# Designing a minibinder for a Marinomonas DUF1330 protein

The target is a DUF1330 domain-containing protein from an unclassified Marinomonas.

Target sequence: MEIPLPVFLLIEAVPDPEQTEALNRYLAKVPTVFQTYGAVTVASYDIASQLRSAKMNNSAQVQGEPVSRGIAVISFPDRESILALFNAPAYQALVPDRDLAFKQVAFYIGSEPL

Starting binder: SEELEIFREFLELIGEGASDEEKKEVIEKIAKINPEIAEKLYEMLENGASGWEYFKFYMQVDREINRRAQ

Modelled complex:
């Protein structure tokens, strides 16, 4: 029996508050482009604090450090759909605004083990 | 879903810097399909929500609608 496995794109992003116009232009188009390739939002998180492994090297109580970033998990039908999205001219046209809009952005491709 | 298609139209207005009147017209289209989404969008508009905040709400709605379609 064949069981299809979804593939997931994890997005970690820190918007630049000085670049709201570029951010708004990017965010206006991303949902339509993603939807074309079968994207479905699985989870979205506002991240307010971080535990850093380098800060856990003593017996003092572990404490989170303030951060501000978003994390999203997006499912796609397959890895090829994710790669097609990022290679698509429609997405590539948005990259200049993406690069202005975010202080940091990272994309990870993963799948659930069986 | 039709409300997600219209919500994407709303996000495009945000990206274009559209007037509040243009935004309200699109929210009314959503209201005819899903009044709860529209009510939240009106609240966000009145409170001066950022494009980032609208996008996060879009992701919540996308997750919820697609989860229900299962």
């Amino acid at each position: 029996m064949e069981i299809p496995l979804p593939v997931f794109l994890l997005i970690e992003a820190v918007p630049d508050p000085e670049q709201t116009e570029a951010l708004n232009r990017y965010l206006a188009k991303v949902p339509t482009v993603f939807q074309t390739y079968g994207a479905v939002t699985v989870a979205s998180y506002d991240i307010a604090s971080q535990l850093r492994s380098a800060k856990m090297n003593n017996s003092a109580q572990v404490q989170g450090e303030p951060v501000s970033r978003g994390i999203a998990v997006i499912s796609f039908p397959d890895r090829e759909s994710i790669l097609a999205l990022f290679n698509a001219p429609a997405y590539q046209a948005l990259v200049p605004d993406r690069d202005l809009a975010f202080k940091q952005v990272a994309f990870y491709i993963g799948s659930e083990p069986l | 879903s039709e409300e997600l298609e219209i919500f994407r139209e709303f996000l495009e207005l945000i990206g274009e810097g559209a007037s509040d009147e243009e935004k309200k017209e699109v929210i009314e289209k959503i209201a005819k399909i899903n009044p709860e989404i529209a009510e939240k969008l009106y609240e966000m508009l009145e409170n001066g929500a950022s494009g980032w905040e609208y996008f996060k709400f879009y992701m919540q709605v996308d997750r919820e609608i697609n989860r229900r379609a299962q």

All structures and outcomes here are computed by comparing modelled interfaces, not measured.

## Binder helices 1 and 4

The first round pairs p.Gly15Val with p.Asp62Phe. The model predicts far weaker binding than for the template, the best design so far and here the starting binder. In the template, Gly15 on helix 1 grazes target Asn24, Arg25 and Ala28, while Asp62 on helix 4 hydrogen-bonds to target Thr41, including its backbone. Phenylalanine cannot supply those bonds, but the variant has no reliable placement, so its contacts cannot be read.

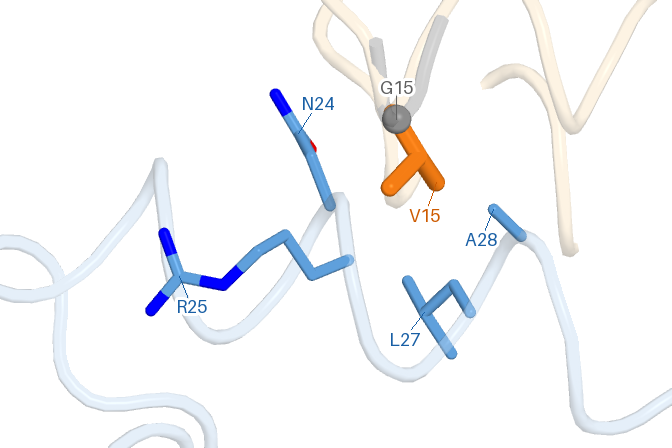
The p.Gly15Val swap, laid onto the template's pose near target Asn24, Arg25, Leu27 and Ala28, with the old side chain gray, the new one orange and target residues blue. In every panel, a dashed line is a polar contact in that particular model; the text counts only contacts that most of the models share.

The p.Arg8Pro variant gains predicted affinity and becomes the template. Arg8, on helix 1, lies against target Pro31, Thr32 and Gln35; proline retains only Pro31 and Thr32. Target Gln35 now hydrogen-bonds to the binder's Leu4 backbone and Tyr58, so removing the long arginine may free it for better partners.

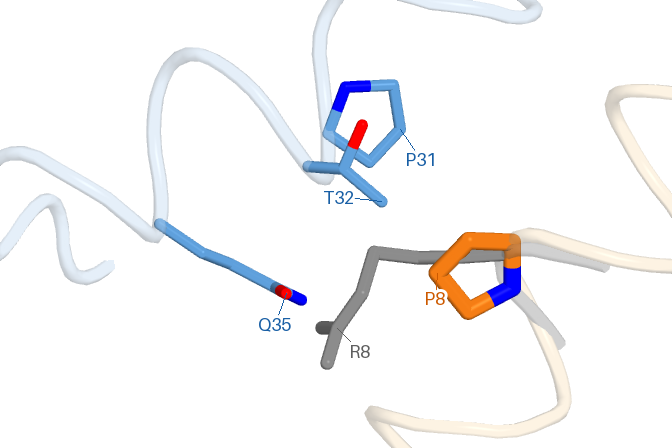
The p.Arg8Pro swap beside target Pro31, Thr32 and Gln35.

Next come p.Gly51Leu and p.Asp62Val, both on helix 4. This binder is expected to bind far more weakly than the template. Leu51 rests on target Asn24, Leu27 and Ala28, where glycine made little contact, while Val62 touches target Val40 and Thr41 without aspartate's hydrogen bonds. Helix 1 also loses packing, despite a new hydrogen bond from binder Glu12 to target Thr32. Either crowding or lost polar pairing could be responsible.

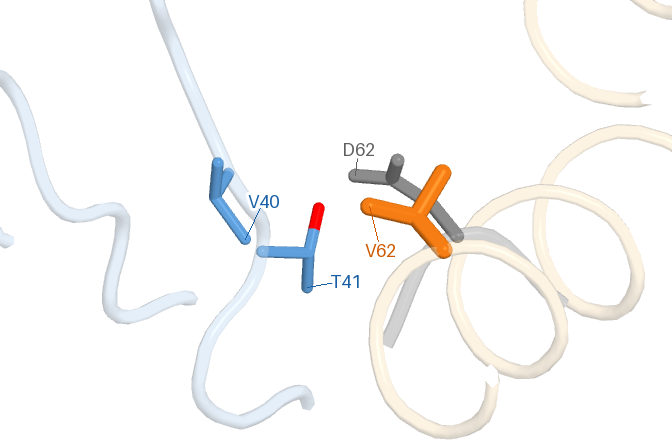
The p.Asp62Val swap beside target Val40 and Thr41.

Following p.Arg63Val and p.Asn66Leu, the modelled complex is far less stable. Leu66 meets target Val40 just as asparagine does. Val63 keeps arginine's contacts with target Thr41 and Val42 and adds Ala43, but cannot hydrogen-bond to the Val42 backbone. A strand's exposed backbone offers polar groups that a hydrocarbon leaves unsatisfied, which may contribute. Binder Leu4 also loses its bond to target Gln35.

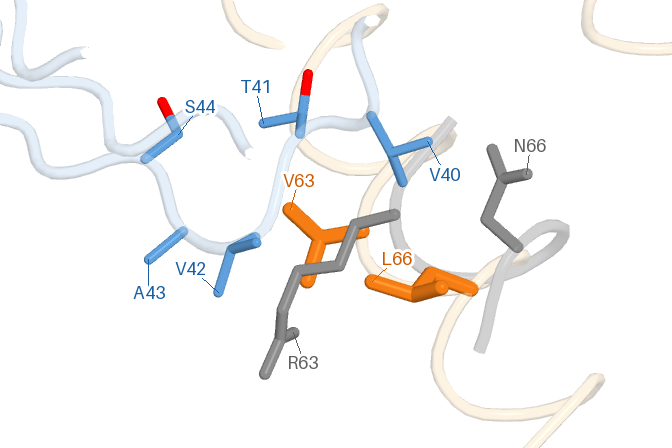
The p.Arg63Val and p.Asn66Leu swaps near target Val40 through Ser44.

## Along the target helix

The p.Glu12Ser variant is a weaker predicted binder than the template. Glu12, on helix 1, sits against target Ala28 and forms a salt bridge with target Lys29. Serine, short and uncharged, only brushes Ala28, suggesting that this position needs reach and negative charge.

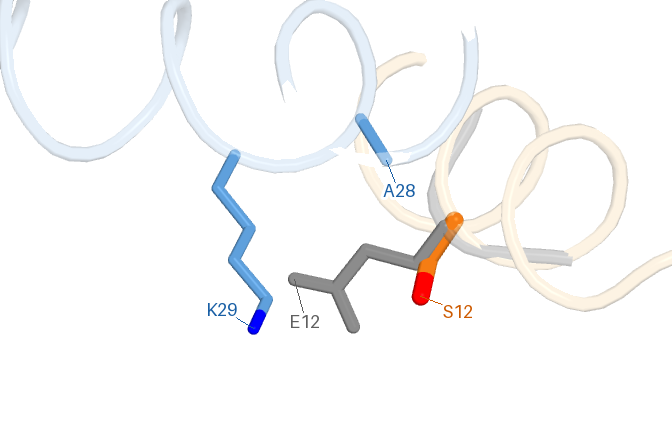
The p.Glu12Ser swap beside target Ala28 and Lys29.

For p.Leu4Phe, the model predicts greatly impaired binding. Leu4, near the start of helix 1, hydrogen-bonds to target Gln35 through its backbone, whereas Phe4 scarcely reaches that residue. Both amino acids have the same backbone groups, so the ring probably disturbs their positioning.

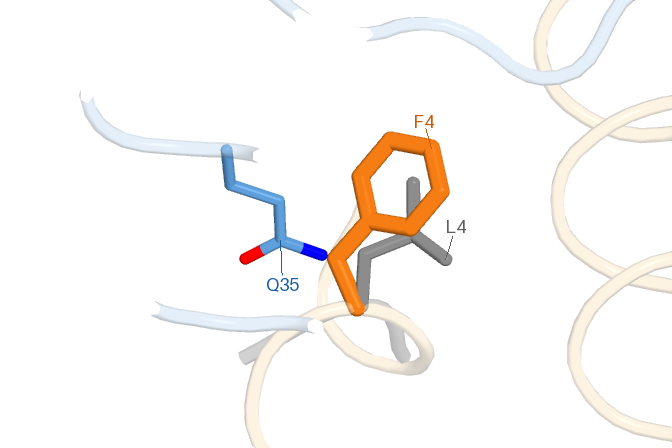
The p.Leu4Phe swap beside target Gln35.

The p.Gly15Leu variant loses predicted affinity. Leucine turns glycine's glancing contact into packing against target Asn24, Leu27 and Ala28, and binder Glu16 also reaches Ala28. However, binder Pro8 leaves target Thr32 and binder Ile14 leaves Asn24. The extra bulk seems to displace helix 1, so filling a gap can cost contacts elsewhere.

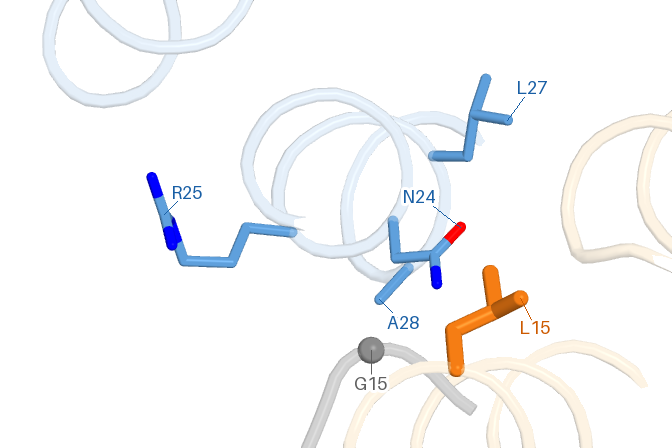
The p.Gly15Leu swap near target Asn24, Arg25, Leu27 and Ala28.

## The target strand and its surroundings

The next round combines p.Gly15Pro and p.Arg63Met, and predicted binding is weaker than the template's. Pro15 meets target Ala28, while Met63 covers target Thr41, Val42 and Ala43 without arginine's bond to the Val42 backbone. Helix 1 trades contacts: binder Leu11 and Ile14 gain packing, but Pro8 leaves target Pro31 and Thr32, and Leu4 loses its bond to target Gln35. Either swap could account for the decline.

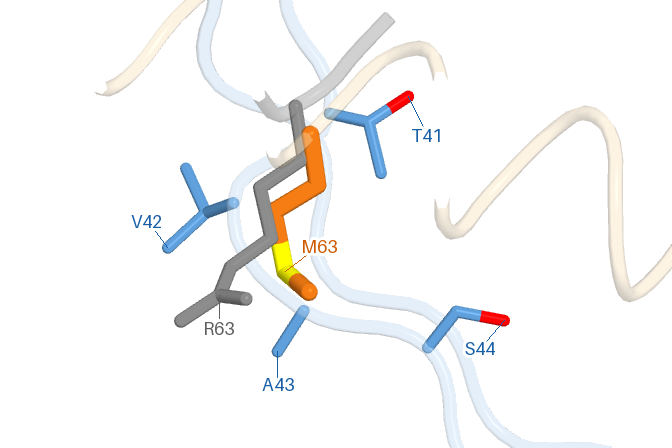
The p.Arg63Met swap near target Thr41 through Ser44.

After p.Arg63Gln, the modelled complex is about equally stable, and the template stays. Like arginine, glutamine lies against target Thr41 and Val42 and hydrogen-bonds to the Val42 backbone. A long hydrogen-bond donor apparently suffices here, even without positive charge.

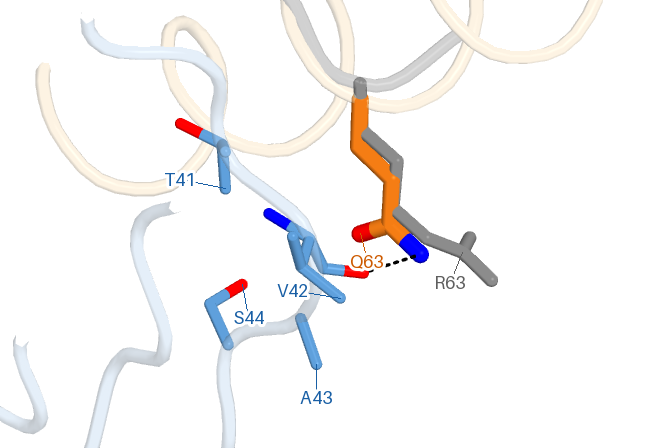
The p.Arg63Gln swap near target Thr41 through Ser44.

The p.Met59Thr variant differs little from the template in predicted binding and is not carried forward. Met59, on helix 4, packs against target Thr41 and Ser44; threonine instead hydrogen-bonds to Ser44. The new polar contact may roughly offset the lost packing.

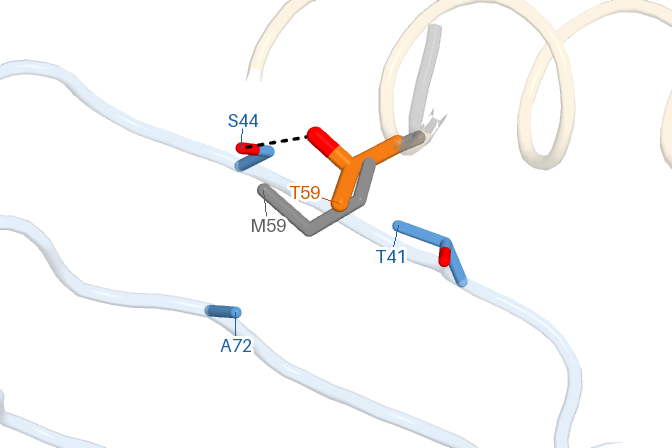
The p.Met59Thr swap near target Thr41, Ser44 and Ala72.

With p.Tyr58Glu and p.Asp62Ser, the model predicts severely impaired binding. In the template, Tyr58 on helix 4 rests on target Pro31 and hydrogen-bonds to target Gln35, while Asp62 bonds to target Thr41. Glutamate lacks the ring and serine lacks the carboxylate, but no dependable pose emerges to show which loss matters.

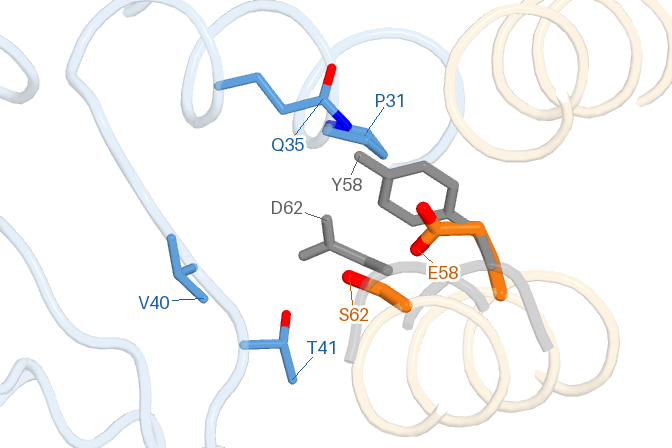
The p.Tyr58Glu and p.Asp62Ser swaps near target Pro31, Gln35, Val40 and Thr41.

The p.Arg63Thr variant loses computed affinity. Threonine only skims target Thr41, Val42 and Ala43, giving up arginine's packing and its bond to the Val42 backbone. Since glutamine is tolerated, the likely problem is reach: threonine can donate a hydrogen bond, but seems too short to do so here.

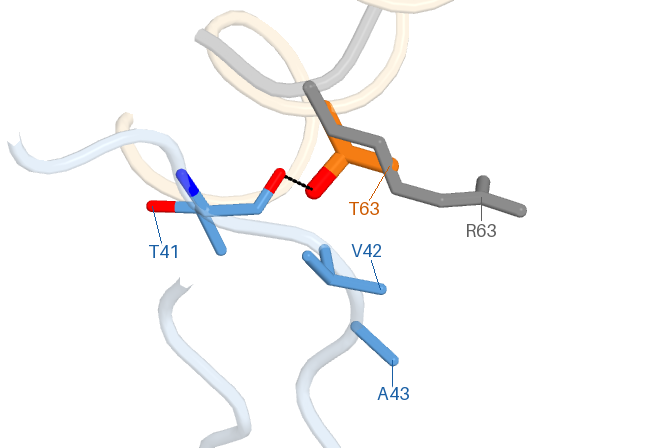
The p.Arg63Thr swap beside target Thr41, Val42 and Ala43.

## The hydrophobic patch and its rim

With p.Leu11Ile, the binder is expected to bind more weakly than the template. Leu11, on helix 1, lightly touches target Leu27, Ala28 and Pro31. Isoleucine settles against Ala28, but binder Glu12 loses both Ala28 and its salt bridge to target Lys29, and binder Ile14 leaves target Asn24. Branching close to the backbone may shift how the helix sits.

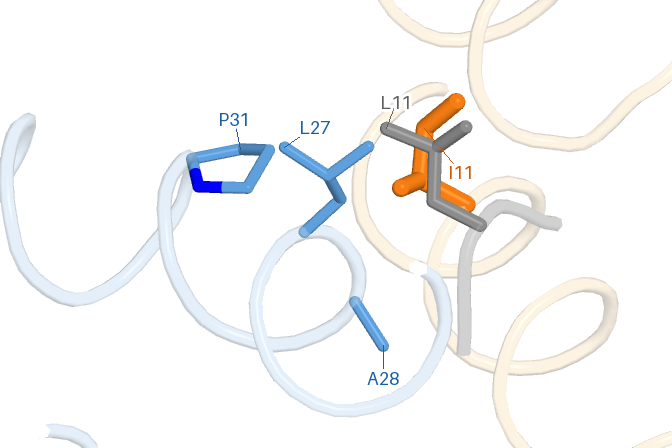
The p.Leu11Ile swap near target Leu27, Ala28 and Pro31.

Following p.Leu11Ala and p.Phe55Leu, the complex is predicted to be far less stable. The template's Phe55, on helix 4, covers target Leu27, Val30 and Pro31, with binder Leu11 at the edge of that patch. Shrinking both plausibly leaves too little hydrophobic surface, though the model cannot place this variant with confidence or separate the two effects.

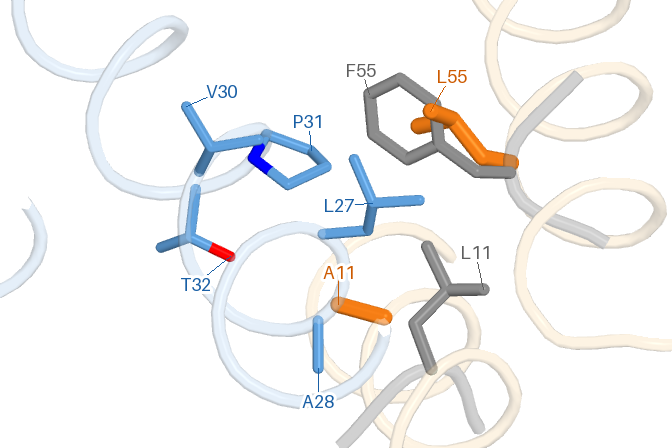
The p.Leu11Ala and p.Phe55Leu swaps near target Leu27, Ala28, Val30, Pro31 and Thr32.

The variant carrying p.Trp52Asn and p.Arg63Phe is a far weaker predicted binder than the template. Trp52, on helix 4, spans target Pro15, Leu23, Leu27 and Phe102, whereas the small, polar asparagine reaches only the leucines. Phe63 touches target Val42 but loses the backbone bond and the contact with target Thr41. Both changes plausibly contribute.

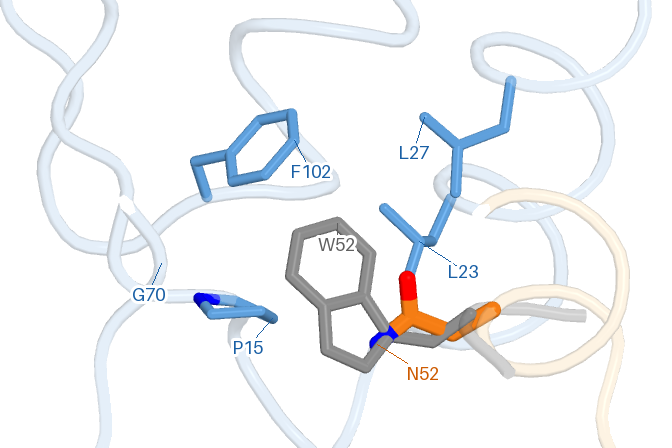
The p.Trp52Asn swap among target Pro15, Leu23, Leu27, Gly70 and Phe102.

For p.Gly15Ser with p.Met59Leu, the model predicts improved binding, and both swaps enter the template. Ser15 nestles against target Asn24, which glycine only grazes, and Leu59 preserves methionine's contacts with target Thr41 and Ser44. Binder Leu11 gains packing on target Ala28, while Pro8 leaves target Pro31 and Ile14 leaves Asn24. Serine may be small enough to suit the gap, but neither swap is tested alone, so the gain belongs to the pair.

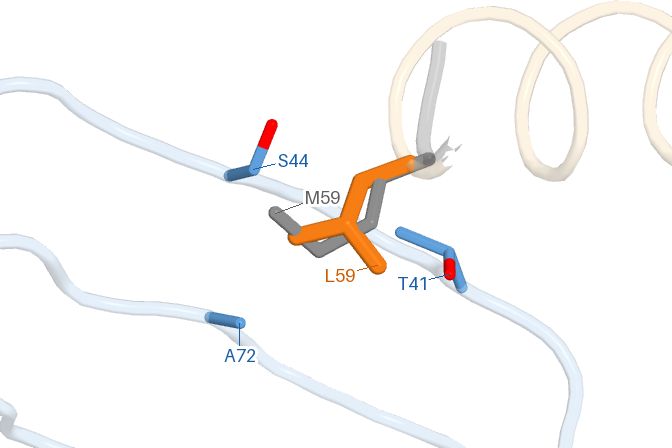
The p.Met59Leu swap near target Thr41, Ser44 and Ala72.

The variant with p.Leu11Val and p.Asn66Tyr loses a great deal of predicted affinity. Val11 still meets target Ala28, and Tyr66 still meets target Val40. Binder Ile14 and Glu16 gain contacts, but Leu4, Pro8 and Glu12 lose theirs with target Gln35, Thr32 and Ala28, respectively. Valine branches like isoleucine and may similarly unsettle helix 1, although tyrosine could share responsibility.

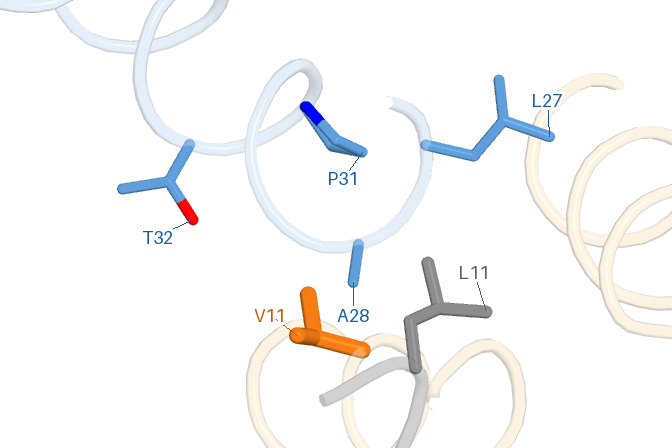
The p.Leu11Val swap near target Leu27, Ala28, Pro31 and Thr32.

## What the target wants

The best design carries p.Arg8Pro, p.Gly15Ser and p.Met59Leu. Its interface is confidently modelled, and its predicted binding is far better than the starting binder's.

Final binder: SEELEIFPEFLELISEGASDEEKKEVIEKIAKINPEIAEKLYEMLENGASGWEYFKFYLQVDREINRRAQ

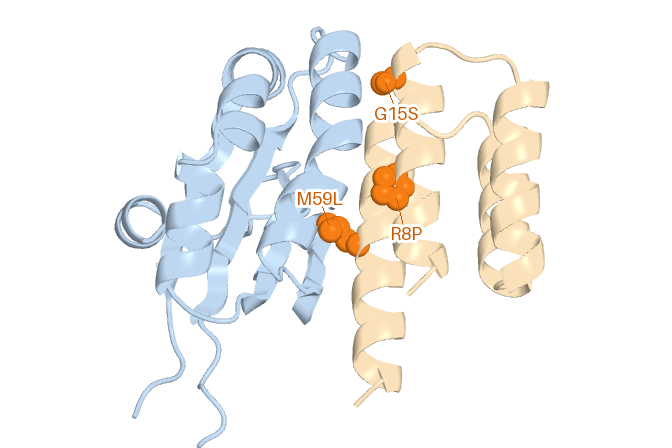
The final complex, with the target pale blue, the binder pale orange and side chains that differ from the start as orange spheres.

On binder helix 4, the predictions favor aromatic Trp52, Phe55 and Tyr58 over the hydrophobic surface around target Leu27 and Pro31. Along the target strand they favor polar partners: Asp62 for Thr41, and a long donor, arginine or glutamine, at binder position 63 for the Val42 backbone. Binder position 59 accepts methionine, threonine or, alongside Ser15, leucine. Support for the aromatics, Asp62 and Asn66 comes only from paired swaps, and the salt bridge from binder Lys56 to target Asp46 is untested.

On helix 1, the predictions favor Leu4 and Pro8, which accompany hydrogen bonding to target Gln35, along with Leu11, acidic Glu12 facing target Lys29, and a small residue at 15. They disfavor a ring at binder position 4, branching near the backbone at 11, bulk at 15, and side chains at 62 or 63 that cannot hydrogen-bond to the target strand.